Shaping a nanobody against NifT

How can a binder cover a surface where charged and oily side chains lie side by side? That is the problem posed by this site on the bacterial nitrogen fixation protein NifT, built largely from strands. Burying nonpolar groups is generally favorable, but stripping water from a neighboring carboxylate is costly unless it finds a polar partner. All structures and outcomes here are computed, and none comes from an assay.

Target: MPNLIISRESSGALQAYIAKKDLELPINSLQFDHADQWGGEIELGDGSKFYIEPVSPAPSLPKTFRARRA

Starting nanobody: EVQLVESGGGLVQPGGSLRLSCAASGFIFSDFSMSWVRQAPGKGLEWIGTIQRNGKPYYNPSLKSLVTISRDNSKNTLYLQMNSLRAEDTATYYCAARPRPEDDDVHGMKRYWGQGTTVTVSS

Structure prediction before any mutation:
Amino acid sequence: MPNLIISRESSGALQAYIAKKDLELPINSLQFDHADQWGGEIELGDGSKFYIEPVSPAPSLPKTFRARRA
Amino acid sequence: EVQLVESGGGLVQPGGSLRLSCAASGFIFSDFSMSWVRQAPGKGLEWIGTIQRNGKPYYNPSLKSLVTISRDNSKNTLYLQMNSLRAEDTATYYCAARPRPEDDDVHGMKRYWGQGTTVTVSS
């Protein structure tokens, strides 16, 4: 299961760093983006998809998450 | 002082090709991953692709057949080759740089951006 470091740019957009690949990609979509539920399915800029177990409340970023391929 | 300077923009006819350059200074170029991002007038930022320190590129799937990203570490320069240009490729093109996060740090490092170079695709 890869670790993703998710961070927020100054524009407000989200980025993911895939530590095993030394690769940073934008996040195109995030399934749950609410104050009381955050995570779920993630699509990255290259079309790849991951899943992070949803958490409550929404986390402070940047933060490392364990993800699985979706 | 980190500087990224894009060049090579200008007016080009539809169907044409163009190579953009991004000259980097103020850091060890080979230690950074590099990206191209564009912004069409009145639109948001669109990621084009990222090239890793080892030279492996990753692309936005909607653009990957039209673009090629390369780097020349001996010249501290990032390149974007664009082919078969269309009116919708009219945009300001930016390069960006980011160092590798250290193994035990939560990522929070600053990305550095260039000022952009404008490409206009028109008859």

Numbering runs sequentially along each chain, not by an antibody scheme. Swaps are always in the binder, and NifT residues are marked as the target's. Each mutant is made from and compared with the reference, the best design so far, and its swaps are kept only if it becomes the new reference.

Hypothetically, would R53N, Y58F and R100K make binding worse or better? Arg53 in CDR2 and Arg100 in CDR3 form salt bridges with target Asp22, while Tyr58 in CDR2 rests against target Leu23.

Prediction: Far worse. No reliable complex emerges. Altering both arginines may disturb the fit around target Asp22, but no single swap can be blamed.

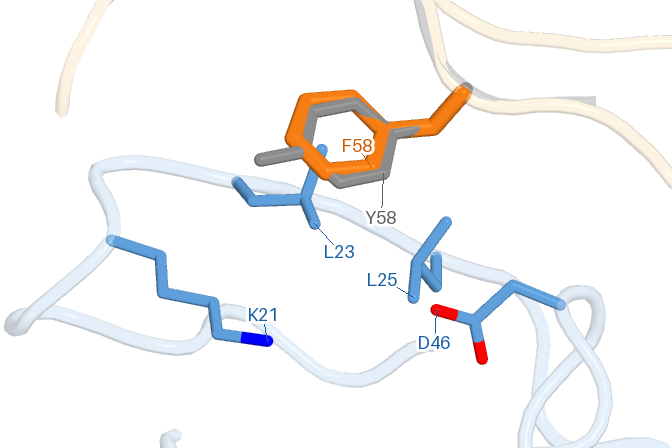
Y58F is shown with the old side chain in gray, the new one in orange, and target Lys21, Leu23, Leu25 and Asp46 in blue. Throughout, dashed lines are the polar contacts of just the one model drawn; only those that persist from model to model count as bonds in the text.

With Y58R, Y59E and R98G, is binding tightened or loosened? Tyr58 lies on target Leu23, Tyr59 grazes target Asp46, and Arg98 in CDR3 pairs with target Glu24.

Prediction: Greatly loosened, by the look of it. The binding geometry becomes uncertain. Glycine cannot replace the salt bridge, and Glu59 may repel target Asp46.

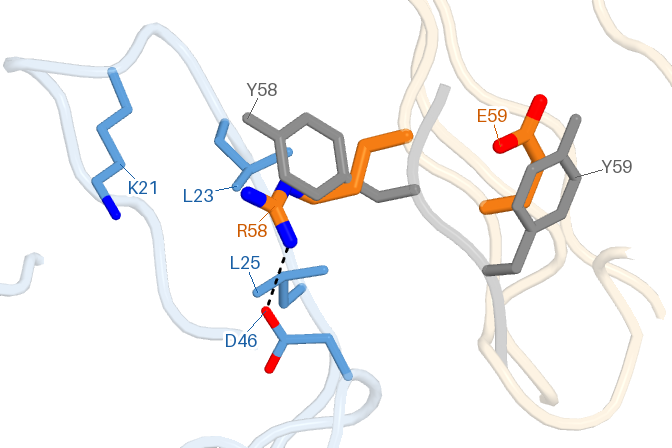
Y58R and Y59E appear with target Leu23 and Asp46.

Should R53F, Y59N and R100N count as a gain-of-binding mutant? Both arginines pair with target Asp22, and Tyr59 brushes target Asp46.

Prediction: No, it loses binding heavily. It finds no convincing placement, perhaps because neutral replacements leave target Asp22 without a countercharge.

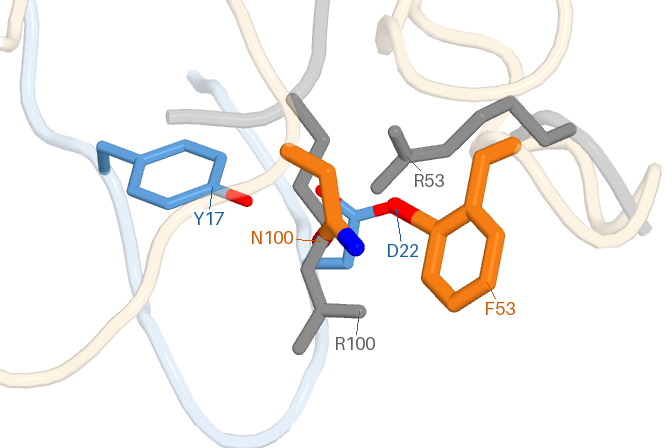
R100N and R53F appear with target Tyr17 and Asp22.

Is the Y58M, R100N and H107Y mutant better than the reference, worse, or the same? Tyr58 contacts target Leu23 and Arg100 pairs with target Asp22, while His107 in CDR3 has no steady partner.

Prediction: Much worse. Its contacts cannot be assigned with confidence. Losing Arg100 is a plausible cause, though the other swaps may contribute.

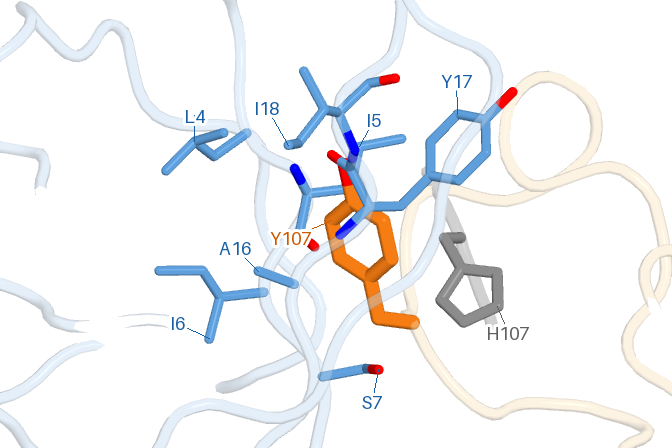
H107Y is overlaid on the reference pose with target Ile5, Ser7 and Tyr17.

Are Y58F and R100N worth making? They remove the hydroxyl from the ring lying on target Leu23 and the charge facing target Asp22.

Prediction: Probably not; binding is expected to fall sharply. No dependable arrangement appears. Since phenylalanine keeps the ring, suspicion falls on the short, neutral Asn100, although the hydroxyl could matter too.

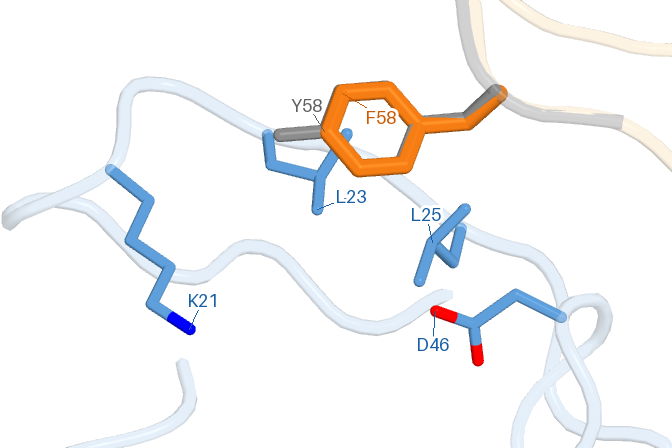
Y58F appears with target Lys21, Leu23, Leu25 and Asp46.

Would R98E, R100N and R111K make binding worse or better? These CDR3 arginines form salt bridges with target Glu24, Asp22 and Glu9, respectively.

Prediction: Far worse. The mutant has no clear seat on the target. Lys111 preserves its charge, so the likelier problems are an acid facing target Glu24 and the loss of Arg100.

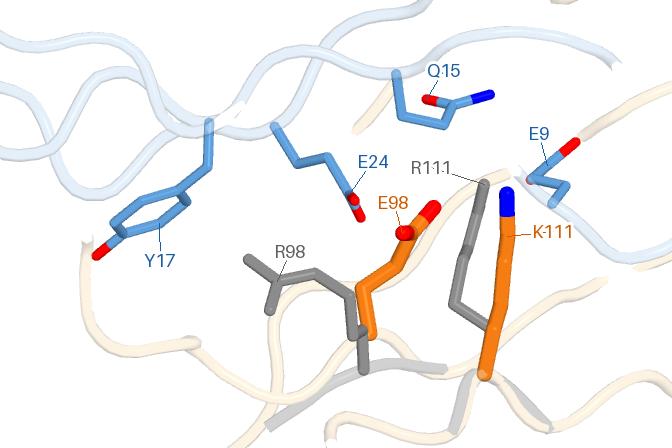
R98E and R111K are overlaid on the reference pose with target Glu9, Tyr17 and Glu24.

Do Y58H, R98Y and H107Q tighten or loosen binding? Tyr58 leans on target Leu23, Arg98 pairs with target Glu24, and His107 makes no lasting contact.

Prediction: They appear to loosen it. His58 and Tyr98 keep the same neighbors, and Gln107 skims target Pro62. Thr50 gains a hydrogen bond to the backbone of target Glu24, and Pro101 reaches target Ile5. These additions apparently fail to offset the lost salt bridge.

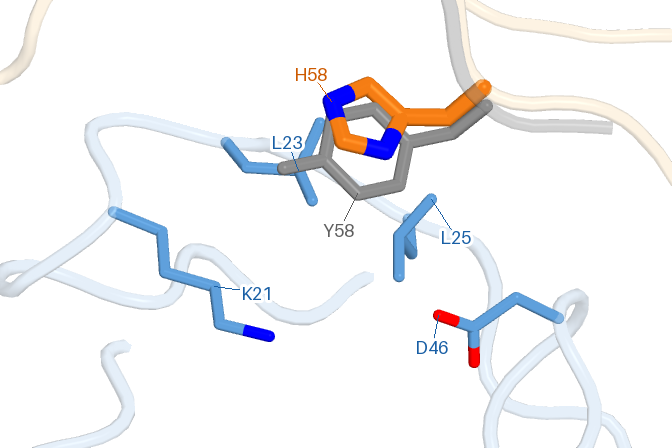
Y58H appears with target Lys21, Leu23, Leu25 and Asp46.

Should Q52L with P101V be considered a gain-of-binding mutant? Gln52 in CDR2 touches target Leu23 and hydrogen-bonds to the backbone of target Lys21 and Asp22. Pro101 in CDR3 sits against target Tyr17.

Prediction: Yes, it gains binding and becomes the reference. Leu52 gives up the hydrogen bonds but stays on target Leu23, joined by Thr50. Val101 keeps the contact with target Tyr17 and adds a backbone hydrogen bond to it, while Arg98 and Met109 also settle against that ring. Leucine suits an oily neighbor, and valine has the backbone NH that proline lacks, so either swap could be responsible.

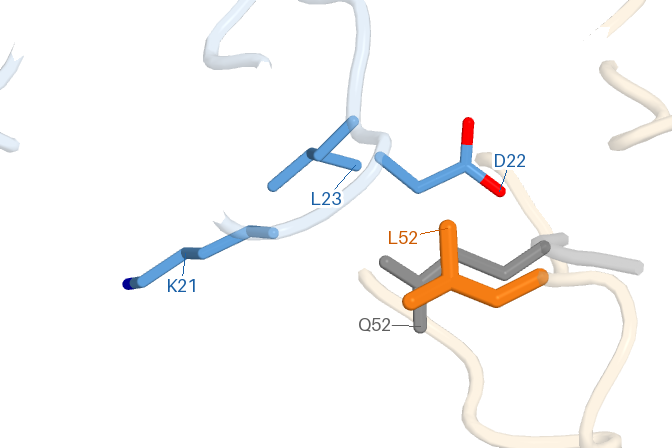
Q52L appears with target Lys21, Asp22 and Leu23.

Is Y58L with D104L better, worse, or the same for binding? Tyr58 covers target Leu23, and Asp104 in CDR3 only just reaches target Thr64.

Prediction: Much worse. No trustworthy complex forms. Leucine may be a poor substitute for the broad ring, or the loop may need a polar residue at position 104.

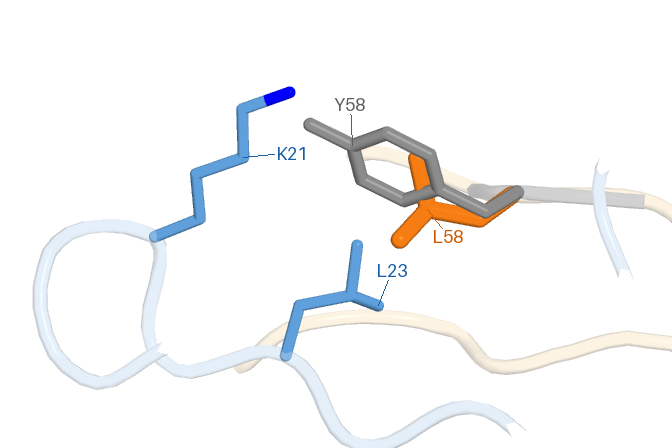
Y58L is overlaid on the reference pose with target Lys21 and Leu23.

What about R53H, V106P and M109L: are they worth it? Arg53 pairs with target Asp22. In CDR3, Val106 touches target Ile5, Pro62 and Lys63, and Met109 lies against target Ile5 and Tyr17.

Prediction: Probably, yes. Binding is expected to improve, and this becomes the reference. His53 merely brushes target Asp22, Pro106 rests on target Pro62, and Leu109 keeps methionine's partners. Asp104 gains a hydrogen bond to target Asn3. The less flexible proline and leucine may steady the loop, and the Arg53 salt bridge seems dispensable here.

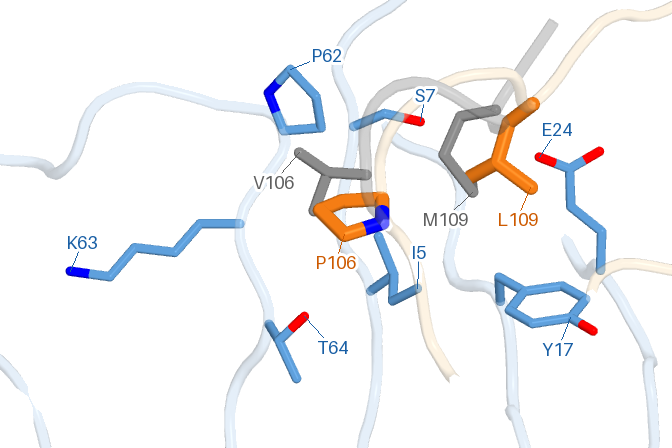
V106P and M109L appear with target Ile5, Tyr17, Pro62 and Lys63.

Hypothetically, would H53R and R100P improve or worsen binding? His53 lightly touches target Asp22, while Arg100 lies against it.

Prediction: They worsen it greatly. Arg53 recovers its salt bridge, but Pro100 has no stable contact. Val101 and Asp104 lose their hydrogen bonds to target Tyr17 and Asn3. Leu109 trades target Tyr17 for target Pro62, and His107 meets target Ile5. Such widespread changes suggest that proline reshapes CDR3.

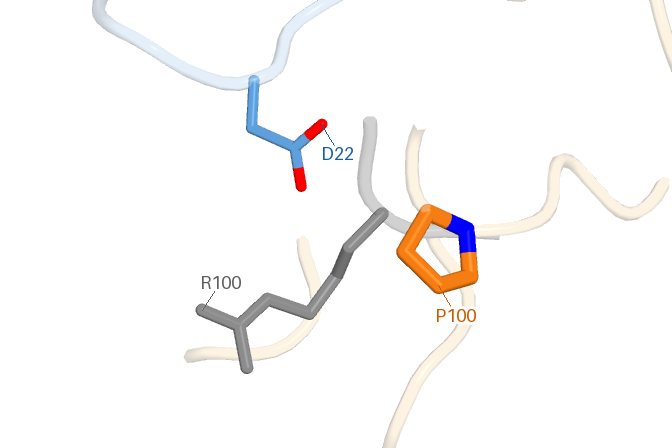
R100P appears with target Asp22.

With S33A, N54D and R111K, is binding tightened or loosened? Ser33 in CDR1 grazes target Asp22, Asn54 in CDR2 has no regular partner, and Arg111 now bridges target Glu9 and Glu24.

Prediction: Tightened, by the look of it, so all three swaps enter the reference. Ala33 still grazes target Asp22, Asp54 stays unengaged, and Lys111 keeps the salt bridges. Leu109 additionally reaches target Pro62. These small differences do not clearly explain the gain.

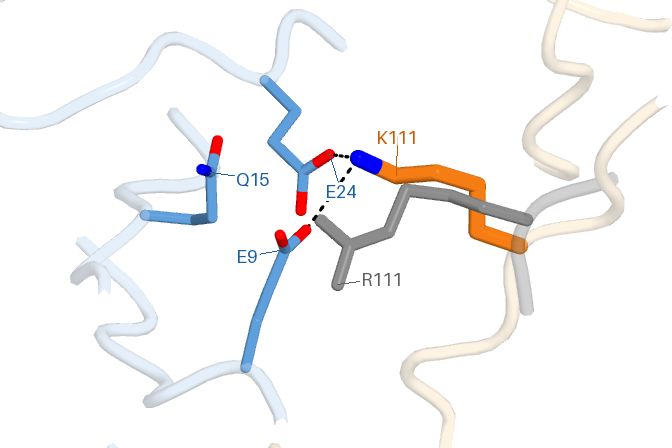
R111K appears with target Glu9, Gln15 and Glu24.

Do L52R, R98Y and D105M make a gain-of-binding mutant? Leu52 contacts target Leu23, Arg98 lies on target Tyr17 and pairs with target Glu24, and Asp105 in CDR3 skims target Ile5.

Prediction: No, it loses a great deal of binding. Its placement is unresolved. Putting charge beside an oily side chain while removing it beside an acid probably mismatches both spots.

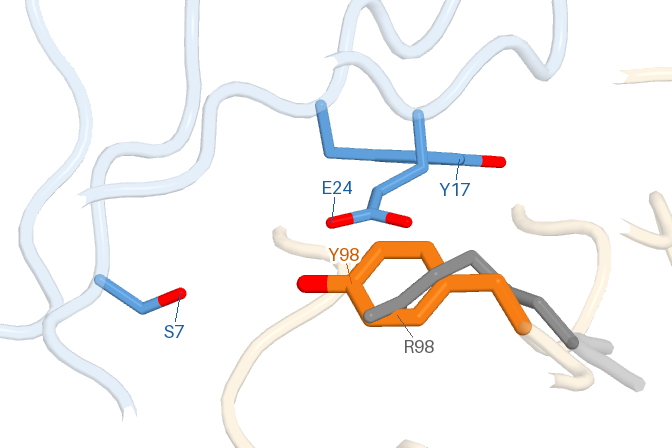
R98Y appears with target Ser7, Tyr17 and Glu24.

Is I28T with R100K better than the reference, worse, or the same? Ile28 in CDR1 makes no consistent contact, and Arg100 rests on target Asp22.

Prediction: Worse. Lys100 keeps that contact, Arg98 gains a salt bridge to target Asp22 and a hydrogen bond to its backbone, and His107 meets target Pro62. However, Val101 leaves target Ile5, and Asp104 loses its hydrogen bonds to target Asn3 and Thr64. Positive charge alone may not be enough at position 100.

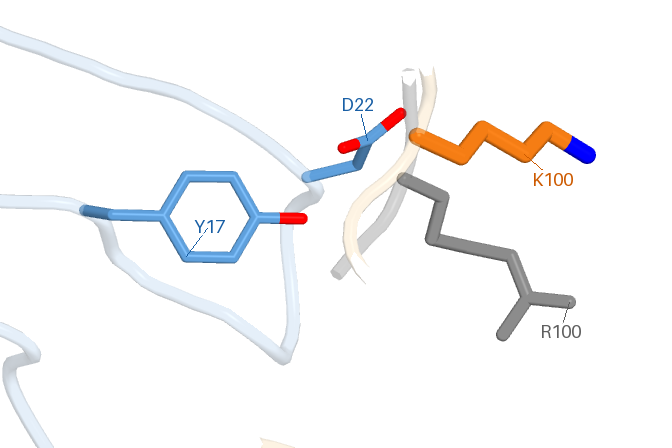
R100K appears with target Tyr17 and Asp22.

Are R100N, V101F and D105I worth trying? Arg100 touches target Asp22, Val101 fits against target Ile5 and Tyr17, and Asp105 brushes target Ile5.

Prediction: Probably not; a steep drop in binding is expected. No credible bound structure results. Beyond the loss of arginine, phenylalanine may crowd the space that valine fills.

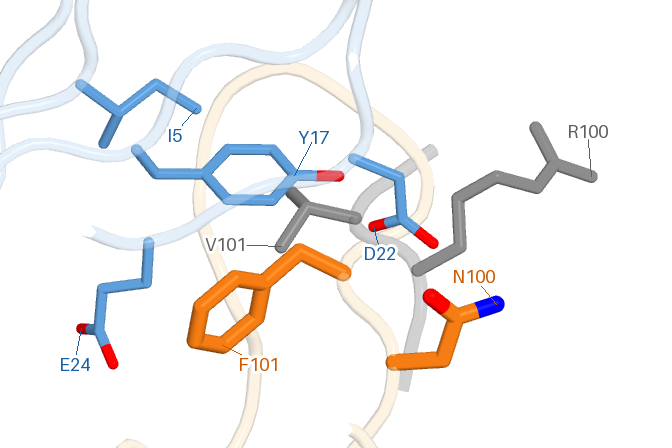
V101F and R100N appear with target Ile5, Tyr17 and Asp22.

Would Y58M, D104W and D105V leave binding worse or better? Tyr58 sits on target Leu23, and Asp105 grazes target Ile5. Asp104 hydrogen-bonds to target Asn3 and, through its backbone, to target Thr64.

Prediction: Far worse. The interface is no longer well defined. Bulky tryptophan probably disrupts aspartate's polar contacts, and losing the Tyr58 ring may add to the cost.

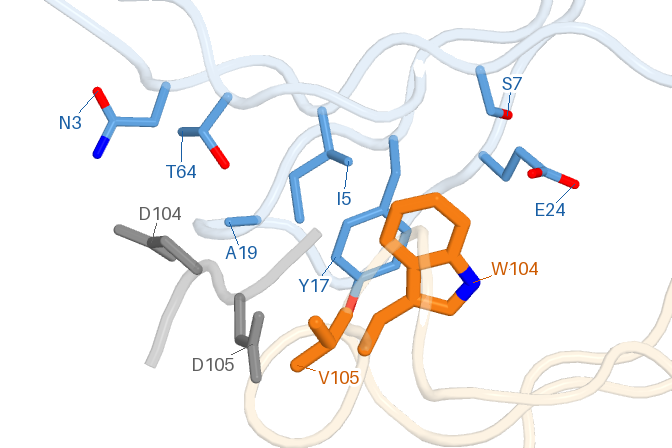
D104W and D105V are overlaid on the reference pose with target Asn3, Ile5 and Thr64.

Do T50D, Y59R and L109Y tighten binding or loosen it? Thr50 in CDR2 touches target Leu23, Tyr59 skims target Asp46, and Leu109 nestles among target Ile5, Tyr17 and Pro62.

Prediction: They seem to loosen it severely. No settled orientation emerges. Asp50 may bury a charge against an oily surface, and tyrosine may be too large at position 109.

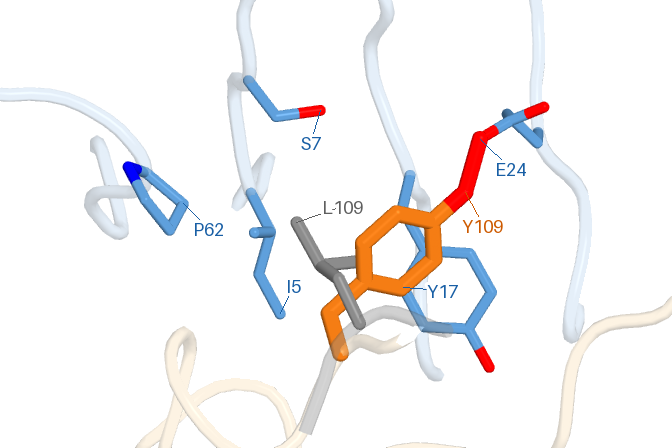
L109Y appears with target Ile5, Tyr17 and Pro62.

Should Y59H, R98Y and R100F count as a gain in binding? Tyr59 brushes target Asp46, Arg98 engages target Tyr17 and Glu24, and Arg100 meets target Asp22.

Prediction: No, they bring a large loss. The mutant cannot be placed reliably, plausibly because neutral rings cannot balance the target's acids as the arginines do.

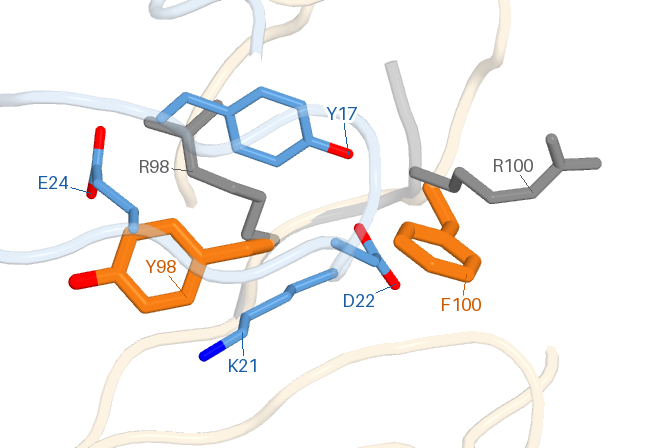
R98Y and R100F are overlaid on the reference pose with target Tyr17, Asp22 and Glu24.

Is P57T with R100K better, worse, or the same? Pro57 in CDR2 has no steady hold on the target, while Arg100 lies against target Asp22.

Prediction: Worse. Thr57 stays unengaged and Lys100 still touches target Asp22, but Leu109 slips off target Pro62. Lysine has now fallen short alongside two different swaps at noncontacting positions, which suggests, without isolating it, a role for arginine's reach or flat guanidinium group.

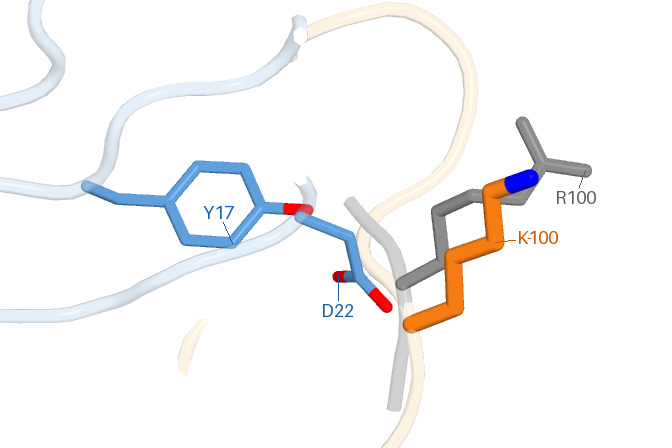
R100K appears with target Tyr17 and Asp22.

The best design overall carries S33A, Q52L, R53H, N54D, P101V, V106P, M109L and R111K. It is predicted to bind far better than the starting nanobody, with moderate confidence in the modelled interface.

Final nanobody: EVQLVESGGGLVQPGGSLRLSCAASGFIFSDFAMSWVRQAPGKGLEWIGTILHDGKPYYNPSLKSLVTISRDNSKNTLYLQMNSLRAEDTATYYCAARPRVEDDDPHGLKKYWGQGTTVTVSS

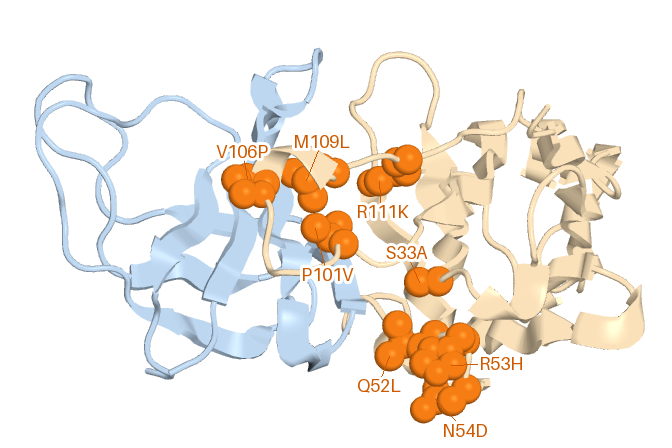
The final complex shows the target in pale blue and the binder in pale orange, with side chains that differ from the start as orange spheres.

What does this target want from a binder? The predictions favor positive side chains facing its acids: Arg98 at target Glu24, Arg100 at target Asp22, and lysine or arginine at position 111 between target Glu9 and Glu24. Beside these, they favor modestly sized nonpolar residues, with Val101 and Leu109 on target Ile5 and Tyr17, and Pro106 on target Pro62 and Lys63. Hydrogen bonds tie the Val101 backbone to target Tyr17, and the small, polar Asp104 to target Asn3 and Thr64. In CDR2, uncharged Thr50, Leu52 and Tyr58 gather around target Leu23. Framework Trp47 covers target Leu25, Pro26, Gly45 and Asp46, and the binder's Pro61 also meets that aspartate, though neither framework position is varied.

The predictions argue against replacing the binder's Tyr58, Arg98 or Arg100, since every mutant that does so fares worse. They also caution against charge at positions 50 and 52, large rings at 101 and 109, and oily residues at 104 and 105. Because every mutant combines swaps, each of these preferences remains an inference.